# Substitutions in an antibody Fv against acylphosphatase

The target was acylphosphatase from Betaproteobacteria: MNSVLEARRLVISGQVQGVSFRAAMVTEARRHGARGWVRNLTGGQVEAVIGGSGETVALMIAWARRGPPAALVTQVLVEEAQPEALTDYEHFIQIASL

The starting Fv, numbered sequentially along each chain, was: VH: QVQLKQSDAELVKPGASVKISCKASGYSLTYSEAHWVKQKPEQGLDWIGYIDTEFGETKYNEKFKDKVTLTADKSSSTASMHLNSLTSEDSAVYFCKRQDPFFRYWGQGTTLTVSS VL: DILMTQSHKFMSTSVGDRVSITCKASQDINKELAWYQQKPGRSPKVLIYSASSRYTGVPDRFTGSGSGTDFTLTISNVQSEDLTDYFCQQTGSSPRTFGVGTKLELK

A model of the two together, with the target as the first chain:
Amino acid sequence: MNSVLEARRLVISGQVQGVSFRAAMVTEARRHGARGWVRNLTGGQVEAVIGGSGETVALMIAWARRGPPAALVTQVLVEEAQPEALTDYEHFIQIASL
Amino acid sequence: QVQLKQSDAELVKPGASVKISCKASGYSLTYSEAHWVKQKPEQGLDWIGYIDTEFGETKYNEKFKDKVTLTADKSSSTASMHLNSLTSEDSAVYFCKRQDPFFRYWGQGTTLTVSS
Amino acid sequence: DILMTQSHKFMSTSVGDRVSITCKASQDINKELAWYQQKPGRSPKVLIYSASSRYTGVPDRFTGSGSGTDFTLTISNVQSEDLTDYFCQQTGSSPRTFGVGTKLELK
């Protein structure tokens, strides 16, 4: 069976900006082969879209609930996302913040 | 805006090596995958492989693995493809394609002619 | 390797017509399929990604459809500038593989 590309959008709340969250998420995504992107939002949250196998996406969500050592994650909202924006692209990057 | 500039056309002898470069320019620093594609006249496109220009990870099409070496220099935003032991079968137009989650850019192509 | 088959090397049409170009994958690739346009002497230009999503700036007369193994690029109201080459590419597996292309010609 061909692998199924899954995608989820995360909105991560807490003390999550200014704590190297985005850089750490890029590193973790590379470790698991996740695709997608991460950015800061004006309201103080971190937003990400994560793509990959169901296992990869689950591992990244679990990591996001913990965050890097300096972060205090209070909530991770998880929504379905459309995987088409992530086809033909295999990397996870930090993009411009809002 | 991002522009891709590939090195000029090459005319080389069999047995030589060549390096084709693909430089991105623009004011925005962006991650990119640099893919390489071979196109011979009246034939389709062959995917050669890619390099992650941030971290240098590579993936090769097995049919090119012994022919091609991909490199990248992040500081100059340049990806390069080294072809070794050239034969007439290597004569083609070679394209680089740089991409991130949102954008796909193709270089103008580099024509390689291997002639005795 | 996943073989991508475009069964028609050439297709004839007229300006204003509707034409459909097909592409078949040798195994299930879900929606990991792109369509490219290439004019003579130029580099390829992406039209469709993820089987059905139009790339930024692509006219809405270009429509992609399909999933699994059977894919279609439909051009409605064909324009003279559309009379050129079209390639499909699977984007889900390494190595990436392309169809051999379909040339759209004036009838």

All structures and binding effects were computational predictions, not experimental measurements.

## Light S50R

By the model's reckoning, light S50R gave a weaker binder than the parent sequence, here the starting Fv. It put a long, cationic side chain in place of a small hydroxyl in CDR-L2. Neither Fv was placed reliably on the target, so contacts could not explain the result.

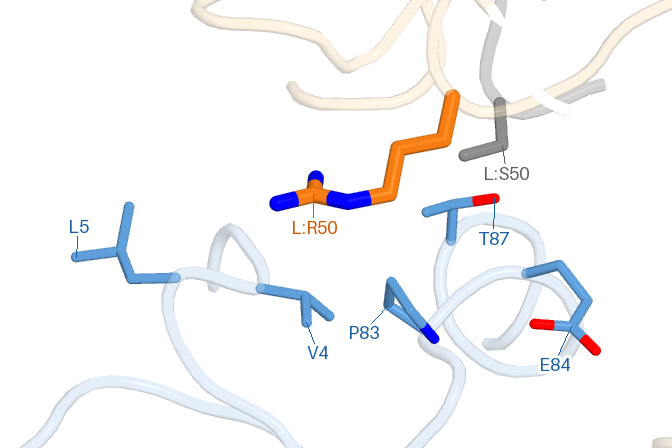
Light S50R near target P83, E84 and T87, with the old side chain gray, the new one orange and target residues blue. Dashes in these pictures mark polar contacts in a single prediction; some don't hold up in repeat predictions, and the text doesn't count them.

## Heavy Y31K/R104L

The candidate bearing heavy Y31K/R104L was predicted to underperform the parent sequence. CDR-H1 traded an aromatic ring for a positive charge, while CDR-H3 lost one. The binding mode remained uncertain, and the two effects could not be separated.

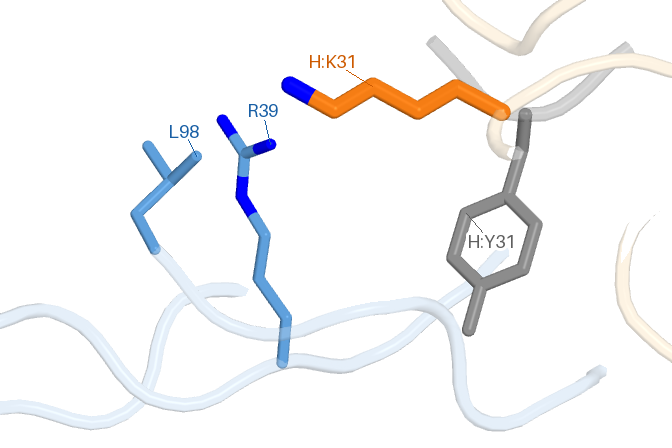
Heavy Y31K with target R39 and L98, the old binder overlaid on the new pose.

## Heavy Y31A/E57L

Once heavy Y31A/E57L was introduced, modelled binding became weaker. The pair removed the CDR-H1 ring and made an acidic CDR-H2 position hydrophobic, with no dependable interface to interpret.

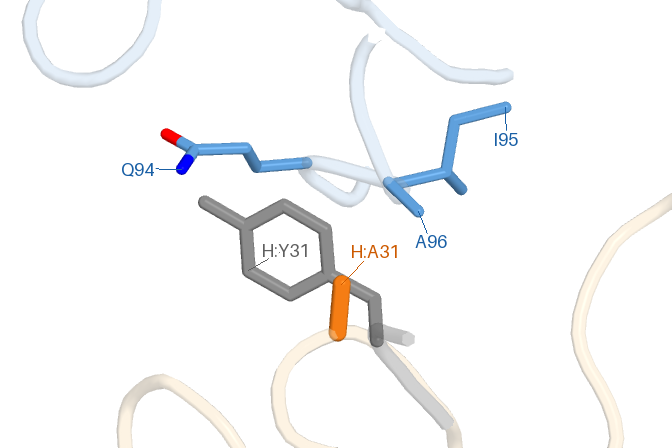
Heavy Y31A with target Q94, I95 and A96, the old binder overlaid on the new pose.

## Heavy E33D

The heavy E33D variant was computed to bind more weakly than the parent sequence. This CDR-H1 substitution kept the charge but shortened the side chain. Reach may have mattered, although no trustworthy pose supported that inference.

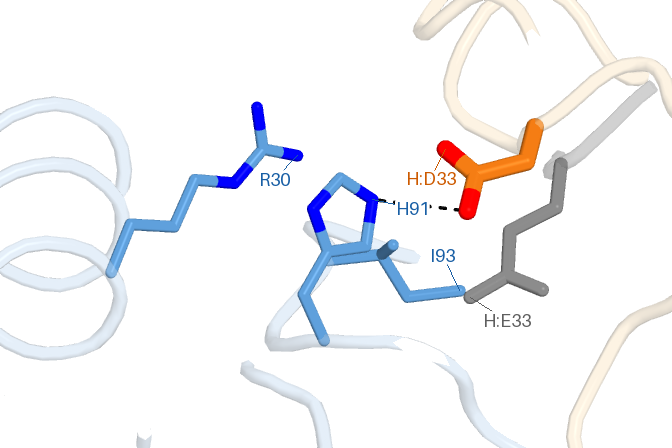
Heavy E33D with target R30, H91 and I93, the old binder overlaid on the new pose.

## Heavy Q99Y and light R96F

The candidate combining heavy Q99Y with light R96F fell below the parent sequence in the predictions. Aromatic rings replaced an amide in CDR-H3 and a positive charge in CDR-L3. Docking stayed unresolved, leaving the cause unknown.

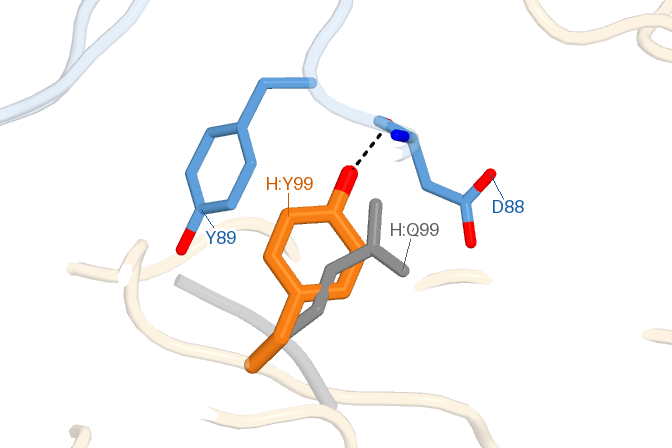
Heavy Q99Y with target D88 and Y89, the old binder overlaid on the new pose.

## Heavy P101I

With heavy P101I, the Fv became a weaker predicted binder. Isoleucine kept this CDR-H3 position nonpolar but lacked proline's backbone constraint. No reliable contacts were available to account for the decline.

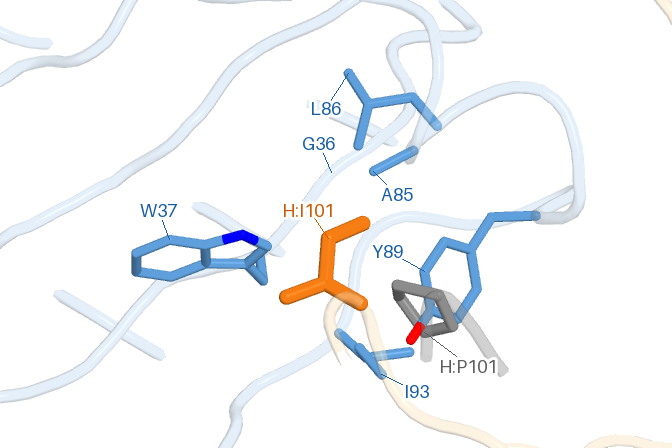
Heavy P101I with target W37, Y89 and I93.

## Heavy Y50S/F55W

The model rated heavy Y50S/F55W a stronger binder than the parent sequence, and a defined interface emerged. Within CDR-H2, heavy W55 rested against target R30, while heavy S50 made no persistent target contact. The larger indole may have offered more packing surface, and removing the tyrosine may have made room, but neither substitution was tested alone. Both were carried forward.

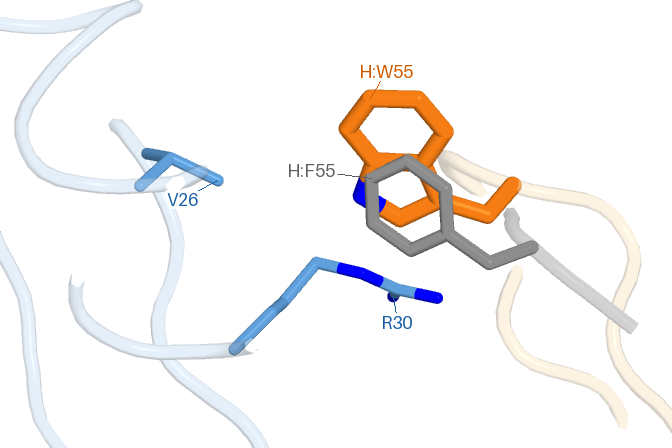
Heavy F55W with target V26 and R30.

## Heavy D52E/R104Y

The candidate bearing heavy D52E/R104Y was expected to underperform the new parent sequence. Heavy D52 had formed a salt bridge with target R30 and lain against target H91. Heavy R104 had paired with target D88 and hydrogen-bonded to the backbone of target A85. The variant could no longer be placed reliably. Lengthening the acid or removing the positive charge could each have disturbed these pairings.

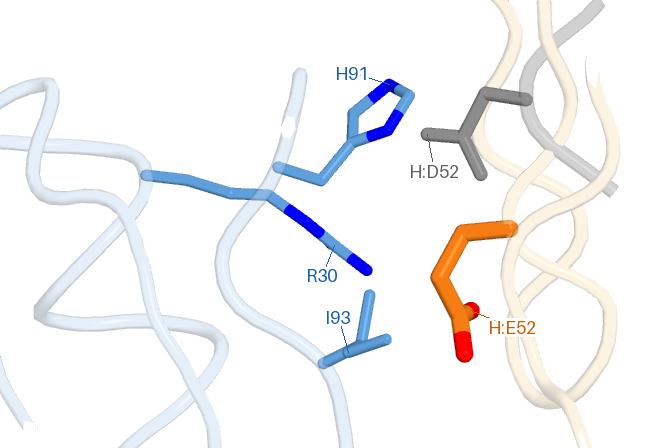
Heavy D52E with target R30, H91 and I93.

## Heavy P101D

Once heavy P101D was introduced, predicted binding became far weaker. The proline had nestled against target W37, Y89 and I93, whereas the aspartate variant had no dependable pose. A carboxylate was probably ill suited to this hydrophobic patch. Since isoleucine had also fared worse, albeit in the starting Fv, proline's shape or rigidity may have mattered too.

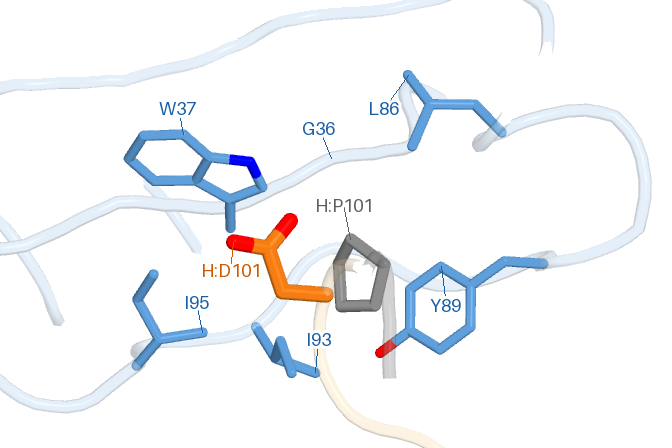
Heavy P101D with target W37, Y89 and I93, the variant overlaid on the earlier design's pose.

## Light G92S

By the model's estimate, light G92S gave a far stronger binder than the parent sequence. In CDR-L3, the glycine had only grazed target M1, and the serine made similarly faint contact with target M1, S3 and R35. Elsewhere, light E32 gained a hydrogen bond to target S3, heavy E33 met target I93 and heavy S50 met target E90, while heavy P101 lost contact with target Y89. The serine's own contacts hardly explained so large a gain, which may have come from steadying the loop. The substitution was retained.

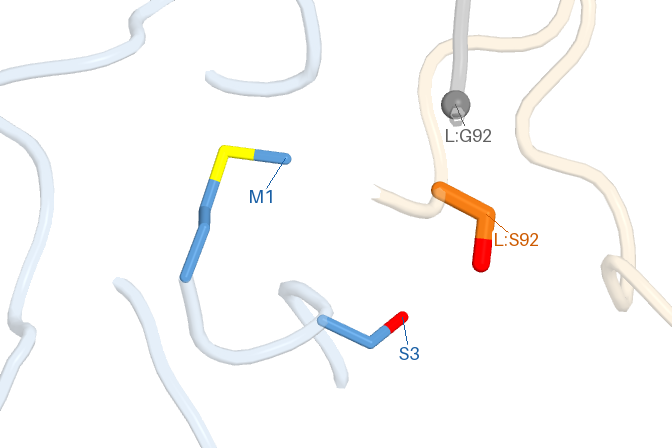
Light G92S with target M1 and S3.

## Heavy E33H

The candidate bearing heavy E33H underperformed the parent sequence in the calculations. The glutamate had lain along target Y89, E90, H91 and I93, hydrogen-bonding to the backbone of target E90 and H91. The histidine instead contacted target D88 in a different pose. Together with the aspartate result, this suggested that both glutamate's length and its carboxylate were needed to engage that backbone.

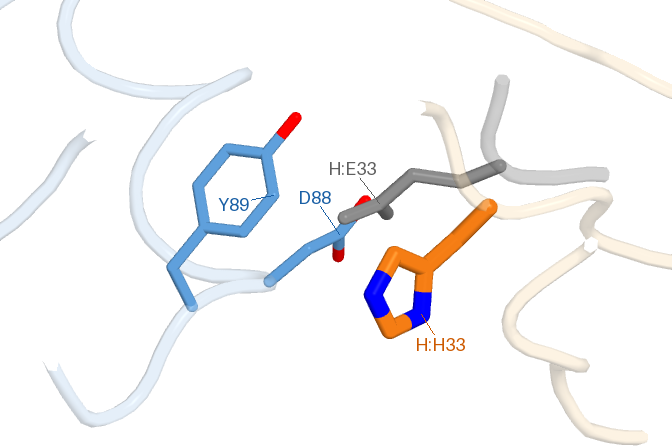
Heavy E33H with target D88 and Y89, the old binder overlaid on the new pose.

## Heavy E57T and light T91D

With heavy E57T and light T91D in place, modelled binding became far weaker. Heavy E57 had lain against target R30 and H91, forming a salt bridge with the former and a hydrogen bond with the latter. Light T91 had only brushed target M1, R35 and T87. The variant's placement was uncertain. A short, neutral threonine could not preserve the salt bridge, but the added light-chain charge may also have contributed.

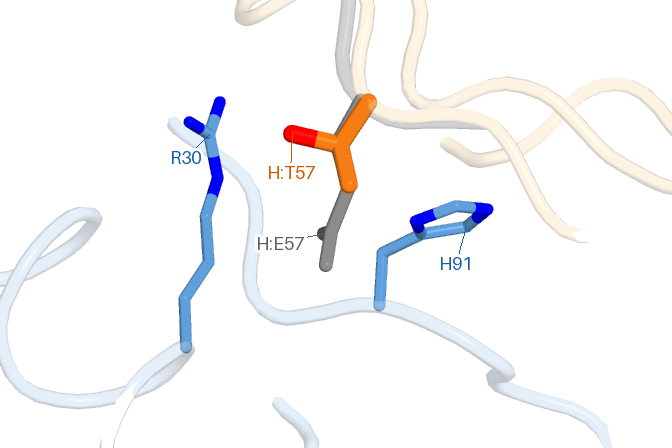
Heavy E57T with target R30 and H91, the variant overlaid on the earlier design's pose.

## Light E32Y

The light E32Y variant was computed to be a stronger binder than the parent sequence. In CDR-L1, the glutamate had hydrogen-bonded to target S3 and formed a salt bridge with target R35. The tyrosine instead hydrogen-bonded to the backbone of target V4 and leaned on target T87. Heavy Q99 gained packing against target D88, while heavy S50 lost contact with target E90 and light R96 lost a hydrogen bond to the backbone of target Y89. A ring offering both packing and hydrogen bonding apparently outweighed the lost ion pair, and the substitution was kept.

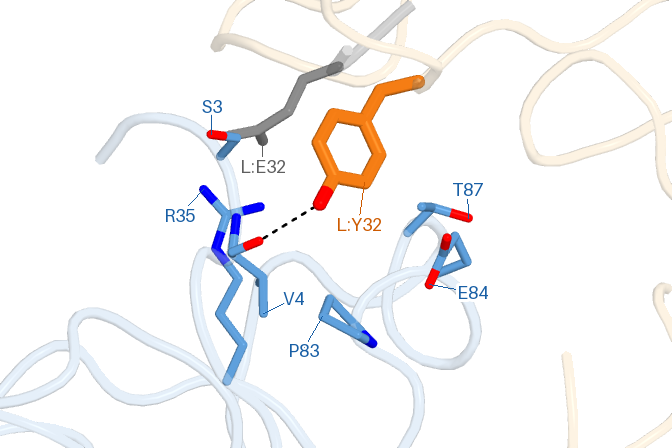
Light E32Y with target S3, V4, R35 and T87.

## Light S50N

The candidate bearing light S50N was predicted to fall short of the parent sequence. Serine and asparagine both sat against target E84, but heavy Q99 no longer packed against target D88. Local contacts explained little, although the declines with both asparagine and arginine were consistent with a preference for a small side chain.

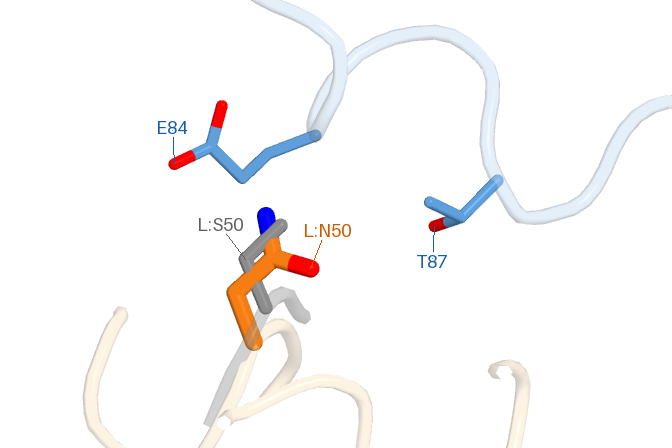
Light S50N with target E84 and T87.

## Heavy Q99P

Once heavy Q99P was introduced, the Fv became a far weaker predicted binder. Proline kept glutamine's packing against target D88 and Y89 but lost its hydrogen bond to the backbone of target D88. Heavy P101 also lost contact with target W37 and I95, as did heavy E33 with target I93. A new hydrogen bond from the light T91 backbone to target R35 did not compensate. Besides removing a hydrogen-bond donor, proline may have reshaped CDR-H3.

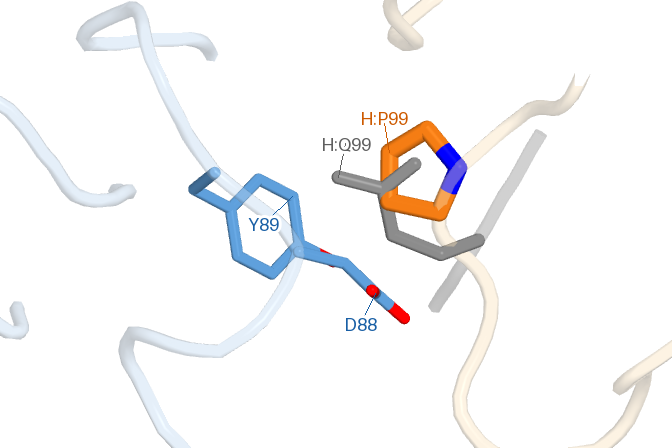
Heavy Q99P with target D88 and Y89.

## Final design and interface requirements

The best design combined heavy Y50S/F55W with light E32Y/G92S. It was predicted to bind far better than the starting Fv, with a confidently modelled interface.

Its sequence was: VH: QVQLKQSDAELVKPGASVKISCKASGYSLTYSEAHWVKQKPEQGLDWIGSIDTEWGETKYNEKFKDKVTLTADKSSSTASMHLNSLTSEDSAVYFCKRQDPFFRYWGQGTTLTVSS VL: DILMTQSHKFMSTSVGDRVSITCKASQDINKYLAWYQQKPGRSPKVLIYSASSRYTGVPDRFTGSGSGTDFTLTISNVQSEDLTDYFCQQTSSSPRTFGVGTKLELK

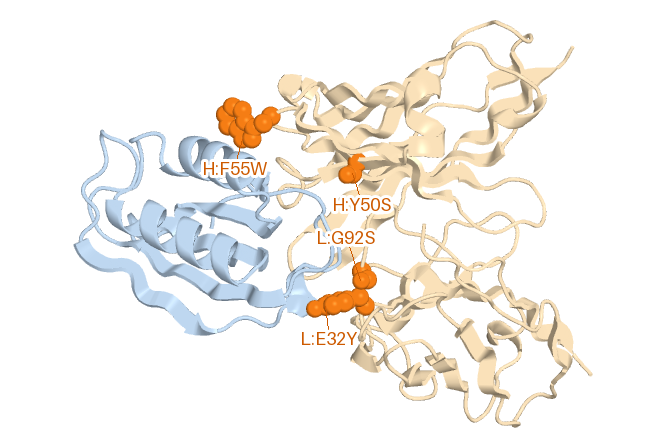
The final complex, with the target pale blue, the binder pale orange and side chains differing from the start as orange spheres.

The predictions favored positive charges and hydrogen-bonding side chains around the target loop spanning T87 to H91. Heavy K97, heavy R104 and light R96 formed salt bridges with target D88, and light R96 also paired with target E90. Glutamate at heavy 33 and glutamine at heavy 99 engaged the loop's backbone. Flanking ion pairs joined heavy E57 to target R30 and light K31 to target E84, although several of these charged residues were never varied alone.

Nonpolar target surfaces were matched by rings: heavy P101 against target W37 and I95, heavy Y31 against target I95, and heavy W55, now against target A23 and V26. Heavy W55 was accompanied by a small serine at heavy 50, which hydrogen-bonded to target H91. Near the target's N-terminus, the predictions favored tyrosine at light 32 and serine at light 92, whose backbone ultimately hydrogen-bonded to that of target S3.

They disfavored aspartate or isoleucine at heavy 101, proline at heavy 99, aspartate or histidine at heavy 33, and larger side chains at light 50. Paired substitutions that removed heavy E57 or heavy R104 also fared worse, suggesting that those charges were worth keeping.